An aspartate on one helix of the target, a MafI family immunity protein from Bacteroidota, lay where two loops of a nanobody met, with glycine, leucine and tyrosine close by.

Target: MKKKLAALIEGAKILGLPQRDLDSTNDFLINHEYGLCYDTVITQLYEYDIEIDNKIYSLISKIAKDLSLSEDDYLFMKDLVRV

Starting nanobody: QVQLVESGGGLVQPGGSLRLSCAASGFPSGEFKRLVMGWFRQAPGQGLEAVAAIAGIASSPYYADSVKGRFTISRDNSKNTLYLQMNSLRAEDTAVYYCAADRNTAAYLLGEADYWGQGTLVTVSS

Modelled complex:
Amino acid sequence: MKKKLAALIEGAKILGLPQRDLDSTNDFLINHEYGLCYDTVITQLYEYDIEIDNKIYSLISKIAKDLSLSEDDYLFMKDLVRV
Amino acid sequence: QVQLVESGGGLVQPGGSLRLSCAASGFPSGEFKRLVMGWFRQAPGQGLEAVAAIAGIASSPYYADSVKGRFTISRDNSKNTLYLQMNSLRAEDTAVYYCAADRNTAAYLLGEADYWGQGTLVTVSS
């Protein structure tokens, strides 16, 4: 889970998520707050309307499985996939 | 227009219980789940203190150390409603309690919320 979250944060950085949010997600990750880390990354990508690709969406889905979430919890992120 | 409306405040004896509710309205469909929501409190002459919070996605509730084990936060996303169950109340819990919400959980935990209720007074007194 931690490795997947680190990869998601790096992907979000490349995609342009603001540094304040990147810093917060890294702090959550270091402190083993994996749920807060995930929540912050996906909600702030959505808030800033940052386009993602299917590889990032797949990573979001895999981390959700590790967190025991349902598809309904992250399905809204499909709106950012603009292939 | 976004509104947060608290209810359930009042006067209670030490050791008693009280349940606060916060009804949220005016958010577009599906947005309530993406909000962090919680409670701040302000005692007379004190600064604003985060009491409890709950993010909508994949998060354990947060509790201030002073309320852990006594307070329970919960949310019902189908009713757009947040609850705070306060048990074993103490005089130092006396404060105005504000429901608050934000789209950024990290900013919220730093006291930076875009949406605030008007507050409900909780008095714990003999």
């Amino acid at each position: 889970m931690k490795k997947k979250l680190a990869a998601l944060i790096e992907g979000a950085k490349i995609l342009g998520l603001p540094q304040r949010d990147l810093d917060s997600t890294n702090d959550f990750l270091i402190n083993h707050e994996y749920g807060l880390c995930y929540d912050t990354v996906i909600t702030q990508l959505y808030e800033y309307d940052i386009e993602i690709d299917n590889k990032i969406y797949s990573l979001i889905s895999k981390i959700a499985k590790d967190l025991s979430l349902s598809e309904d919890d992250y399905l809204f992120m499909k709106d950012l996939v603009r292939v | 227009q976004v509104q947060l409306v608290e209810s359930g405040g009042g006067l209670v004896q030490p050791g008693g219980s009280l349940r606060l509710s916060c009804a949220a309205s005016g958010f577009p469909s599906g947005e309530f789940k993406r909000l962090v929501m919680g409670w701040f409190r302000q005692a007379p002459g004190q600064g604003l203190e985060a009491v409890a919070a709950i993010a909508g996605i994949a998060s354990s509730p947060y509790y201030a150390d002073s309320v852990k084990g006594r307070f329970t936060i919960s949310r019902d996303n189908s009713k757009n409603t947040l609850y705070l169950q306060m048990n074993s109340l103490r005089a130092e819990d006396t404060a105005v309690y504000y429901c608050a919400a934000d789209r950024n959980t990290a900013a919220y935990l730093l006291g930076e919320a875009d949406y605030w209720g008007q507050g409900t007074l909780v008095t714990v007194s003999s």

Numbering ran sequentially along each chain, with no antibody scheme, making that aspartate D39. From the binder's CDR2 loop, A55 rested against it and the backbone of I57 hydrogen-bonded to it, as did T105 of CDR3. CDR3 also formed salt bridges with target R20 and E47, while CDR1 reached the target's aromatic Y46 and F76.

All structures and binding changes here were computed, not measured. Each variant was compared with the baseline, the best design up to that point.

## I57K

Binder I57 lay against target Y38, I42 and F76, besides bonding to D39 through its backbone. With lysine in its place, predicted binding deteriorated sharply versus the baseline. The variant could not be placed reliably on the target, so its contacts were unknown. Burying a charge among nonpolar side chains is costly, which may explain the loss.

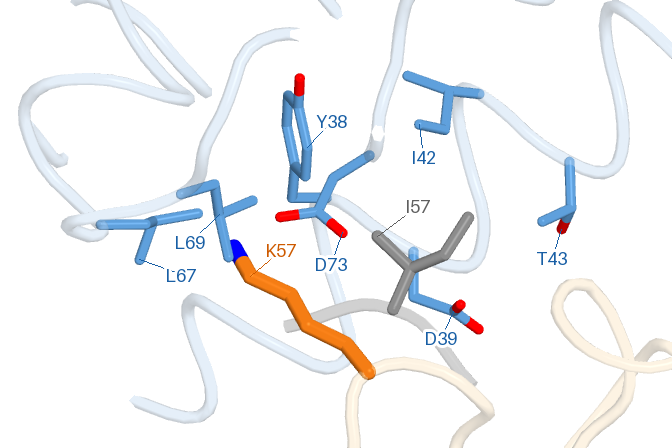
I57K laid onto the earlier design's pose, with the old side chain gray, the new one orange and target residues, including Y38, D39 and I42, blue. Dashes in these pictures mark polar contacts in a single prediction; the text goes by what most predictions agree on, which may be fewer bonds.

## A58L

Next door, binder A58 touched target G35 and was swapped for leucine. The sequence containing A58L was predicted to bind the target much more loosely. No dependable bound structure emerged. Glycine lets a partner approach very closely, and leucine probably needed more room than that close fit allowed.

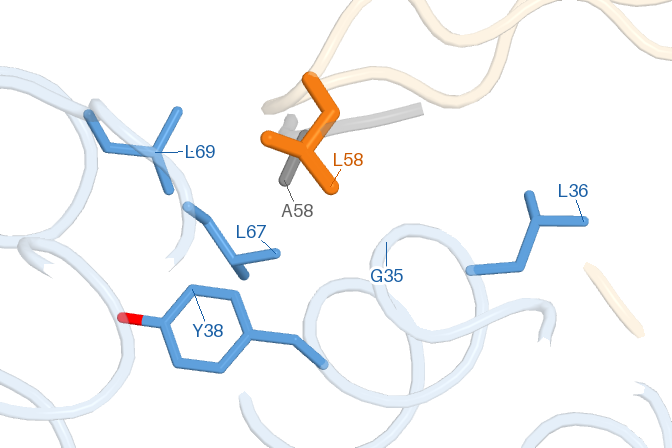
A58L beside target G35, L36 and Y38.

## V36F

Binder V36, in CDR1, had no consistent contact with the target and was replaced by phenylalanine. The bottom line on V36F was improved predicted binding, and the swap joined the baseline.

The ring reached target L36, plausibly filling a gap that valine was too short to span. Binder G56 and A58 also gained backbone hydrogen bonds to target D39, and binder R34 met target T43. In exchange, binder N104 stopped packing against target Q44, and binder T105 lost its bond to D39. Some of the benefit may have come from this wider resettling.

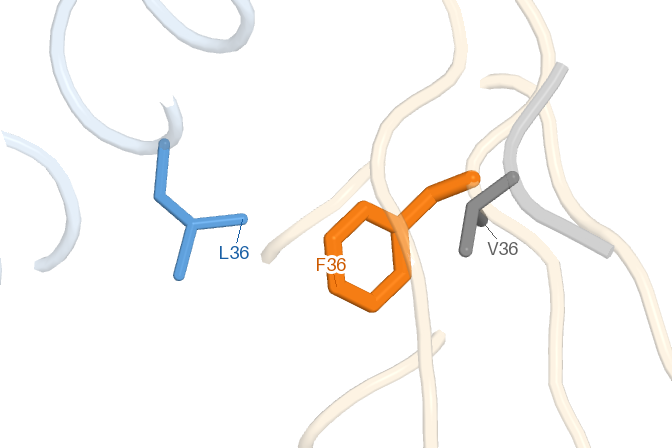
V36F beside target L36.

## I57N

In the new baseline, binder I57 kept its backbone bond to target D39 and contacted I42, D73 and F76. Here it became asparagine. In the I57N variant, modelled recognition of the target was far poorer, and the binding geometry was uncertain. Asparagine is close to isoleucine in size and uncharged but polar, suggesting that nonpolar surface itself mattered here.

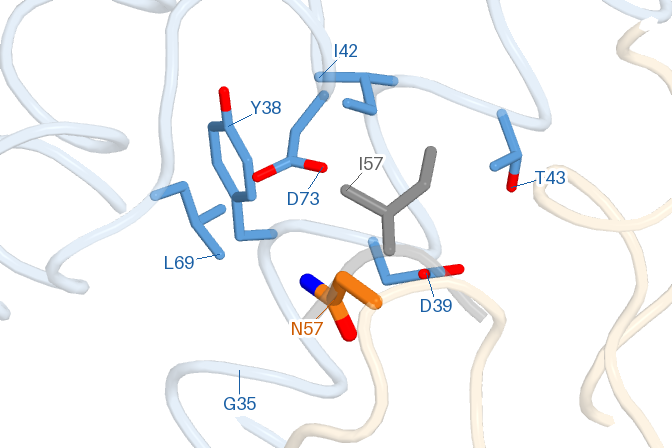
I57N laid onto the earlier design's pose, near target D39, I42 and D73.

## S59R

Binder S59, a CDR2 residue with no regular partner on the target, was swapped for arginine. Predicted binding improved over the baseline, and S59R was carried forward alongside V36F. The arginine formed a salt bridge with target D73. Its length and positive charge apparently let it use an acidic group beyond serine's reach.

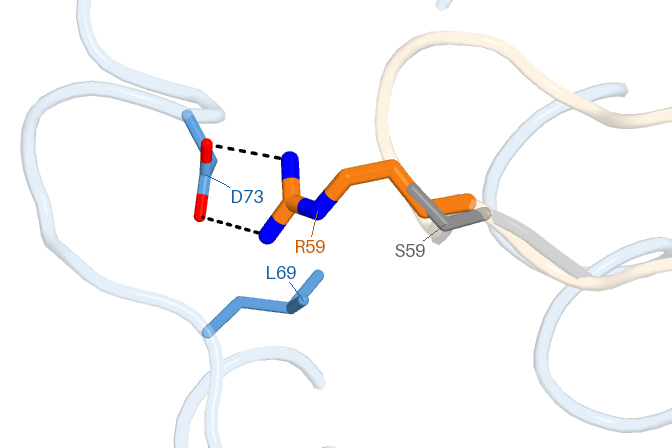
S59R with target L69 and D73.

## G56Y

Binder G56 hydrogen-bonded to target D39 through its backbone and was changed to tyrosine. The sequence containing G56Y was expected to bind far more loosely. The prediction settled on no trustworthy arrangement of the two proteins. Glycine takes little space and permits unusual backbone angles, so a large ring may have clashed or bent the loop away from D39.

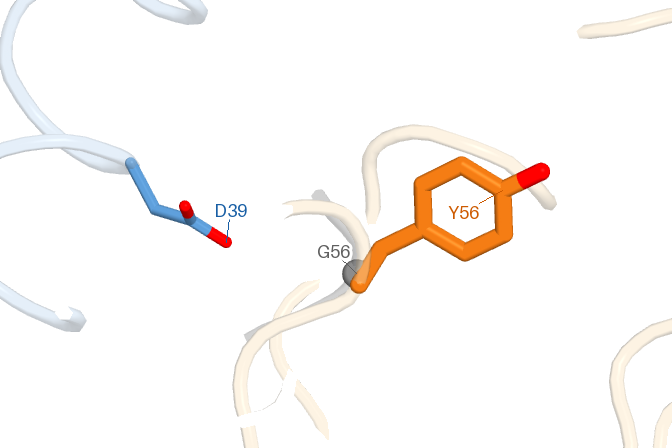
G56Y next to target D39.

## A106V

In CDR3, binder A106 rested against target R20 and was enlarged to valine. The net result for A106V was poorer computed binding. Valine kept the R20 contact and added one with target D21. It may have crowded these charged residues or kept water from them while offering no hydrogen bond, so the extra contact need not have been favorable.

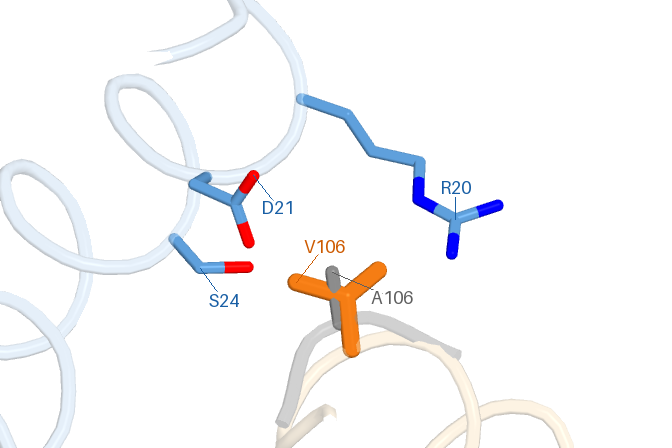
A106V near target R20, D21 and S24.

## S60I

Binder S60, in CDR2, sat against target G35 and L36 and was swapped for isoleucine. In this variant, predicted recognition of the target was much poorer. Isoleucine touched only G35, and binder K33 lost its contact with target F76. The bulkier, branched side chain probably fitted badly enough to shift the binder.

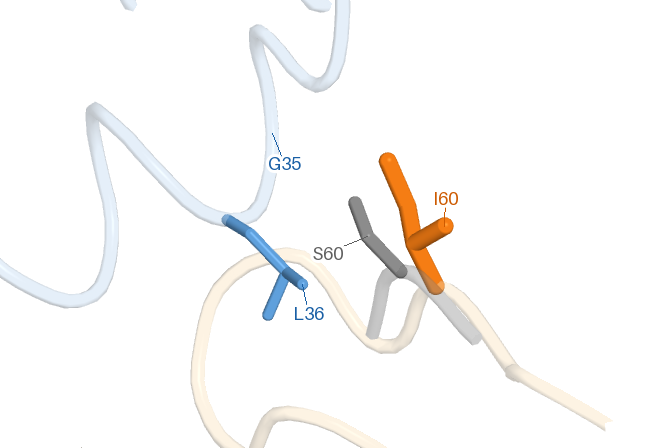
S60I beside target G35 and L36.

## S60K

The same serine, against target G35 and L36, was next replaced by lysine. Computed binding fell steeply versus the baseline, and no convincing complex was obtained. Since a nonpolar and a charged replacement both fared badly, the simplest inference was that this position had room only for something small.

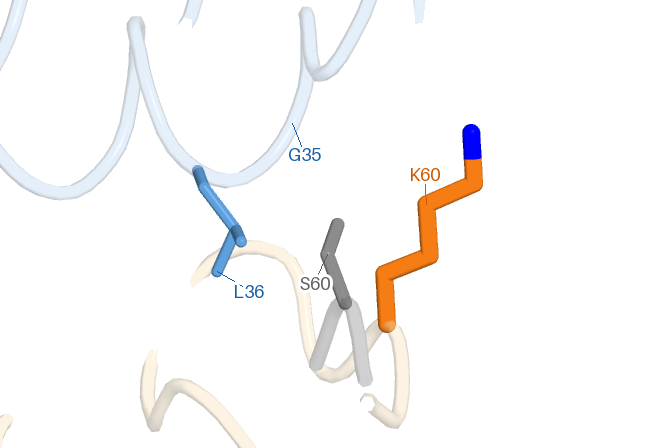
S60K beside target G35 and L36.

## A107Y

Binder A107, in CDR3, only grazed target R20 and was changed to tyrosine. The sequence containing A107Y was predicted to bind more loosely. Tyrosine lay against R20 and hydrogen-bonded to it, and binder T105 gained a hydrogen bond to target T40. However, T105 left target F28, and binder E112 lost its salt bridge with R20. The new interactions seemingly displaced more valuable ones.

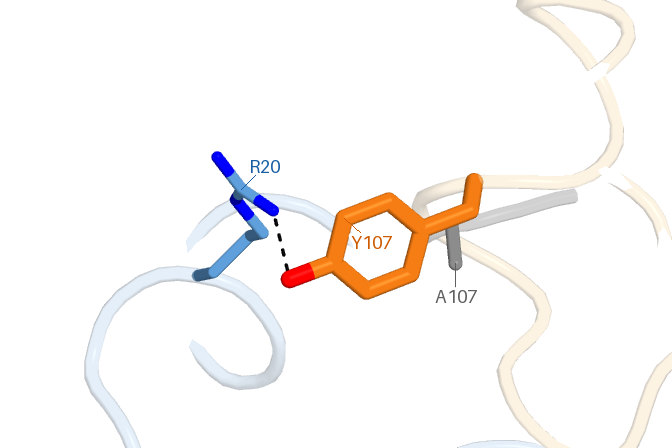
A107Y with target R20.

## L109T

Binder L109, also in CDR3, leaned on target F28 and was swapped for threonine. The bottom line on L109T was poorer predicted binding. Threonine made no lasting target contact. The hydrogen bond from binder N104 to target Q44 disappeared too, as did the salt bridge from binder E112 to target R20. Leucine's contact with the ring may have helped steady the whole loop.

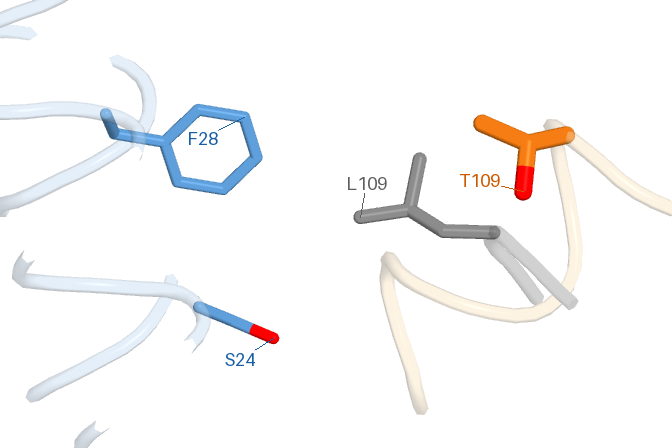
L109T near target S24 and F28.

## R59Y

Binder R59, the salt-bridge partner of target D73, was replaced by tyrosine. In the R59Y variant, modelled recognition of the target was poorer. Tyrosine found no stable partner, just as serine had found none. The comparison suggested that arginine helped through charge combined with reach, which bulk alone could not replace.

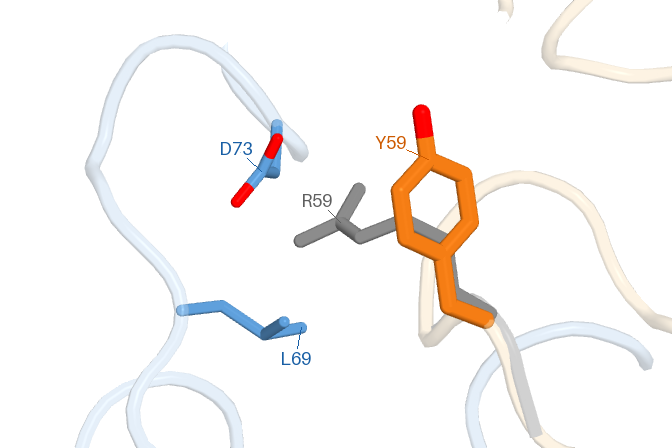
R59Y with target L69 and D73.

## R34Y

In CDR1, binder R34 lay across target T43, Y46 and F76. When it became tyrosine, predicted binding deteriorated greatly versus the baseline. Only the F76 contact remained, and neighboring binder K33 lost both its hydrogen bond to the backbone of target D72 and its own contact with F76. A rigid ring probably could not follow the surface as the long, flexible arginine had.

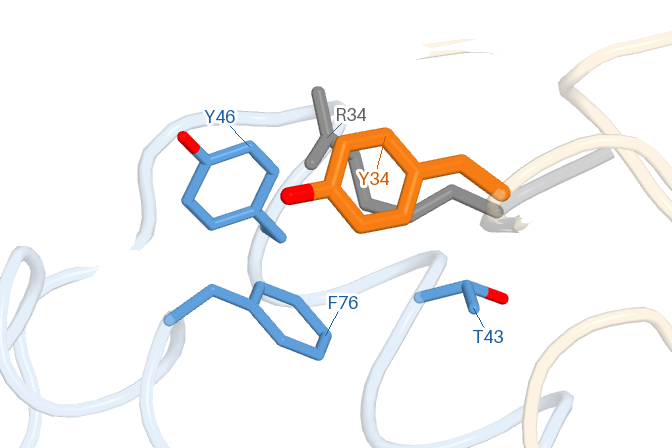
R34Y among target T43, Y46 and F76.

## L109F

Binder L109, in contact with target F28, was this time changed to phenylalanine. The sequence containing L109F was expected to hold the target more loosely. The new ring still met F28, so the contacts did not explain the loss. Together with L109T, the result hinted that leucine's shape mattered as well as its nonpolar character.

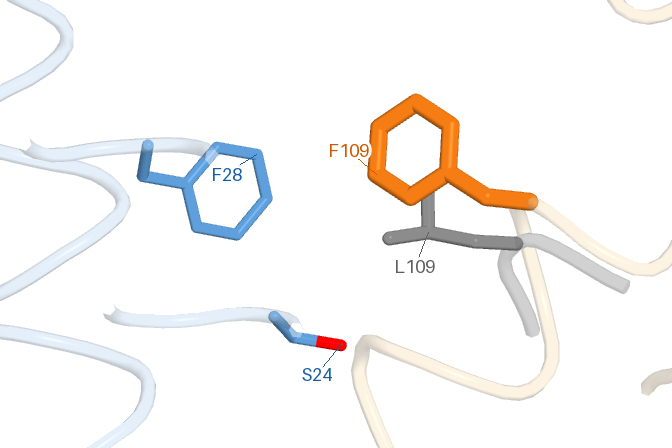
L109F near target S24 and F28.

## A58T

Binder A58, which touched target G35 and bonded to D39 through its backbone, was swapped for threonine. The upshot of A58T was improved predicted binding, and it entered the baseline.

Threonine kept both interactions, added a hydrogen bond to the backbone of G35 and nestled against target Y38 and D39. Unlike leucine at this position, it was apparently compact enough to fit, and its hydroxyl offered a partner to the target's backbone.

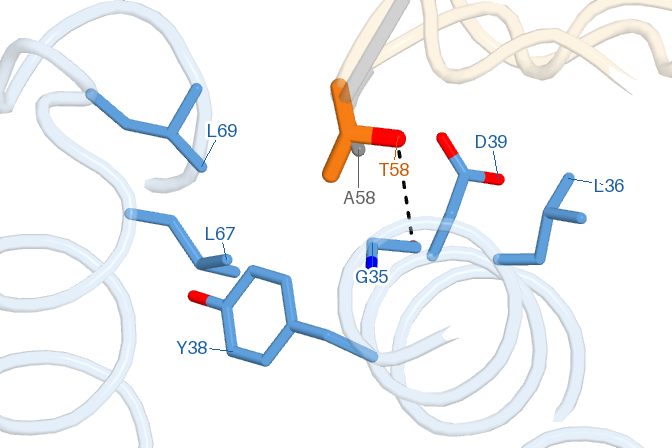
A58T among target G35, Y38 and D39.

## I57R

Binder I57, bonded through its backbone to target D39 and lying against D39, D73 and F76, was replaced by arginine. In the I57R variant, computed recognition of the target was far poorer, with no reliable placement of the binder. Two nearby aspartates did not make a positive charge welcome. As with lysine and asparagine, the likely cost was the loss of a snug nonpolar side chain.

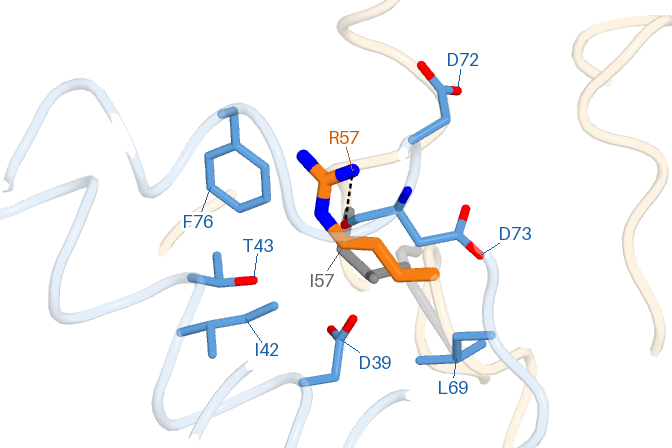
I57R near target D39, I42, D73 and F76.

## The best design and what the predictions favored

The best design carried V36F, S59R and A58T. It was predicted to bind far better than the starting nanobody, and its interface was modelled with confidence.

Best design: QVQLVESGGGLVQPGGSLRLSCAASGFPSGEFKRLFMGWFRQAPGQGLEAVAAIAGITRSPYYADSVKGRFTISRDNSKNTLYLQMNSLRAEDTAVYYCAADRNTAAYLLGEADYWGQGTLVTVSS

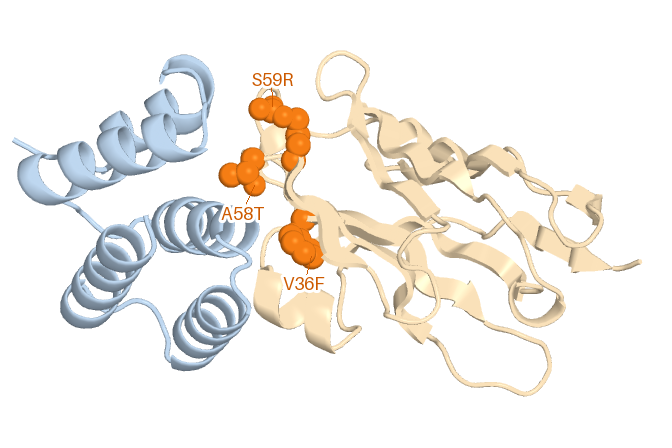
The whole final complex, with the target pale blue, the binder pale orange and the side chains that differ from the start as orange spheres.

The predictions favored a CDR2 fitted closely around target D39, with backbone hydrogen bonds from binder positions 56, 57 and 58. Among the residues compared, that loop did best with glycine at 56, nonpolar isoleucine at 57, compact, hydroxyl-bearing threonine at 58, a long positive side chain at 59 for target D73, and small serine at 60.

In CDR1, they favored an aromatic ring at binder position 36 to reach target L36, and arginine at 34 against target Y46 and F76. In CDR3, they preferred alanines at 106 and 107 near target R20, and leucine at 109 against target F28. Binder R103, N104 and E112 supplied polar links to target E47, Q44 and R20, respectively, though no swap tested them directly.

The predictions weighed most heavily against polar or charged side chains at binder position 57, bulky ones at 56, 58 and 60, and tyrosine at 34. They favored added contacts where a side chain seemed to have room and the close fit around target D39 was preserved.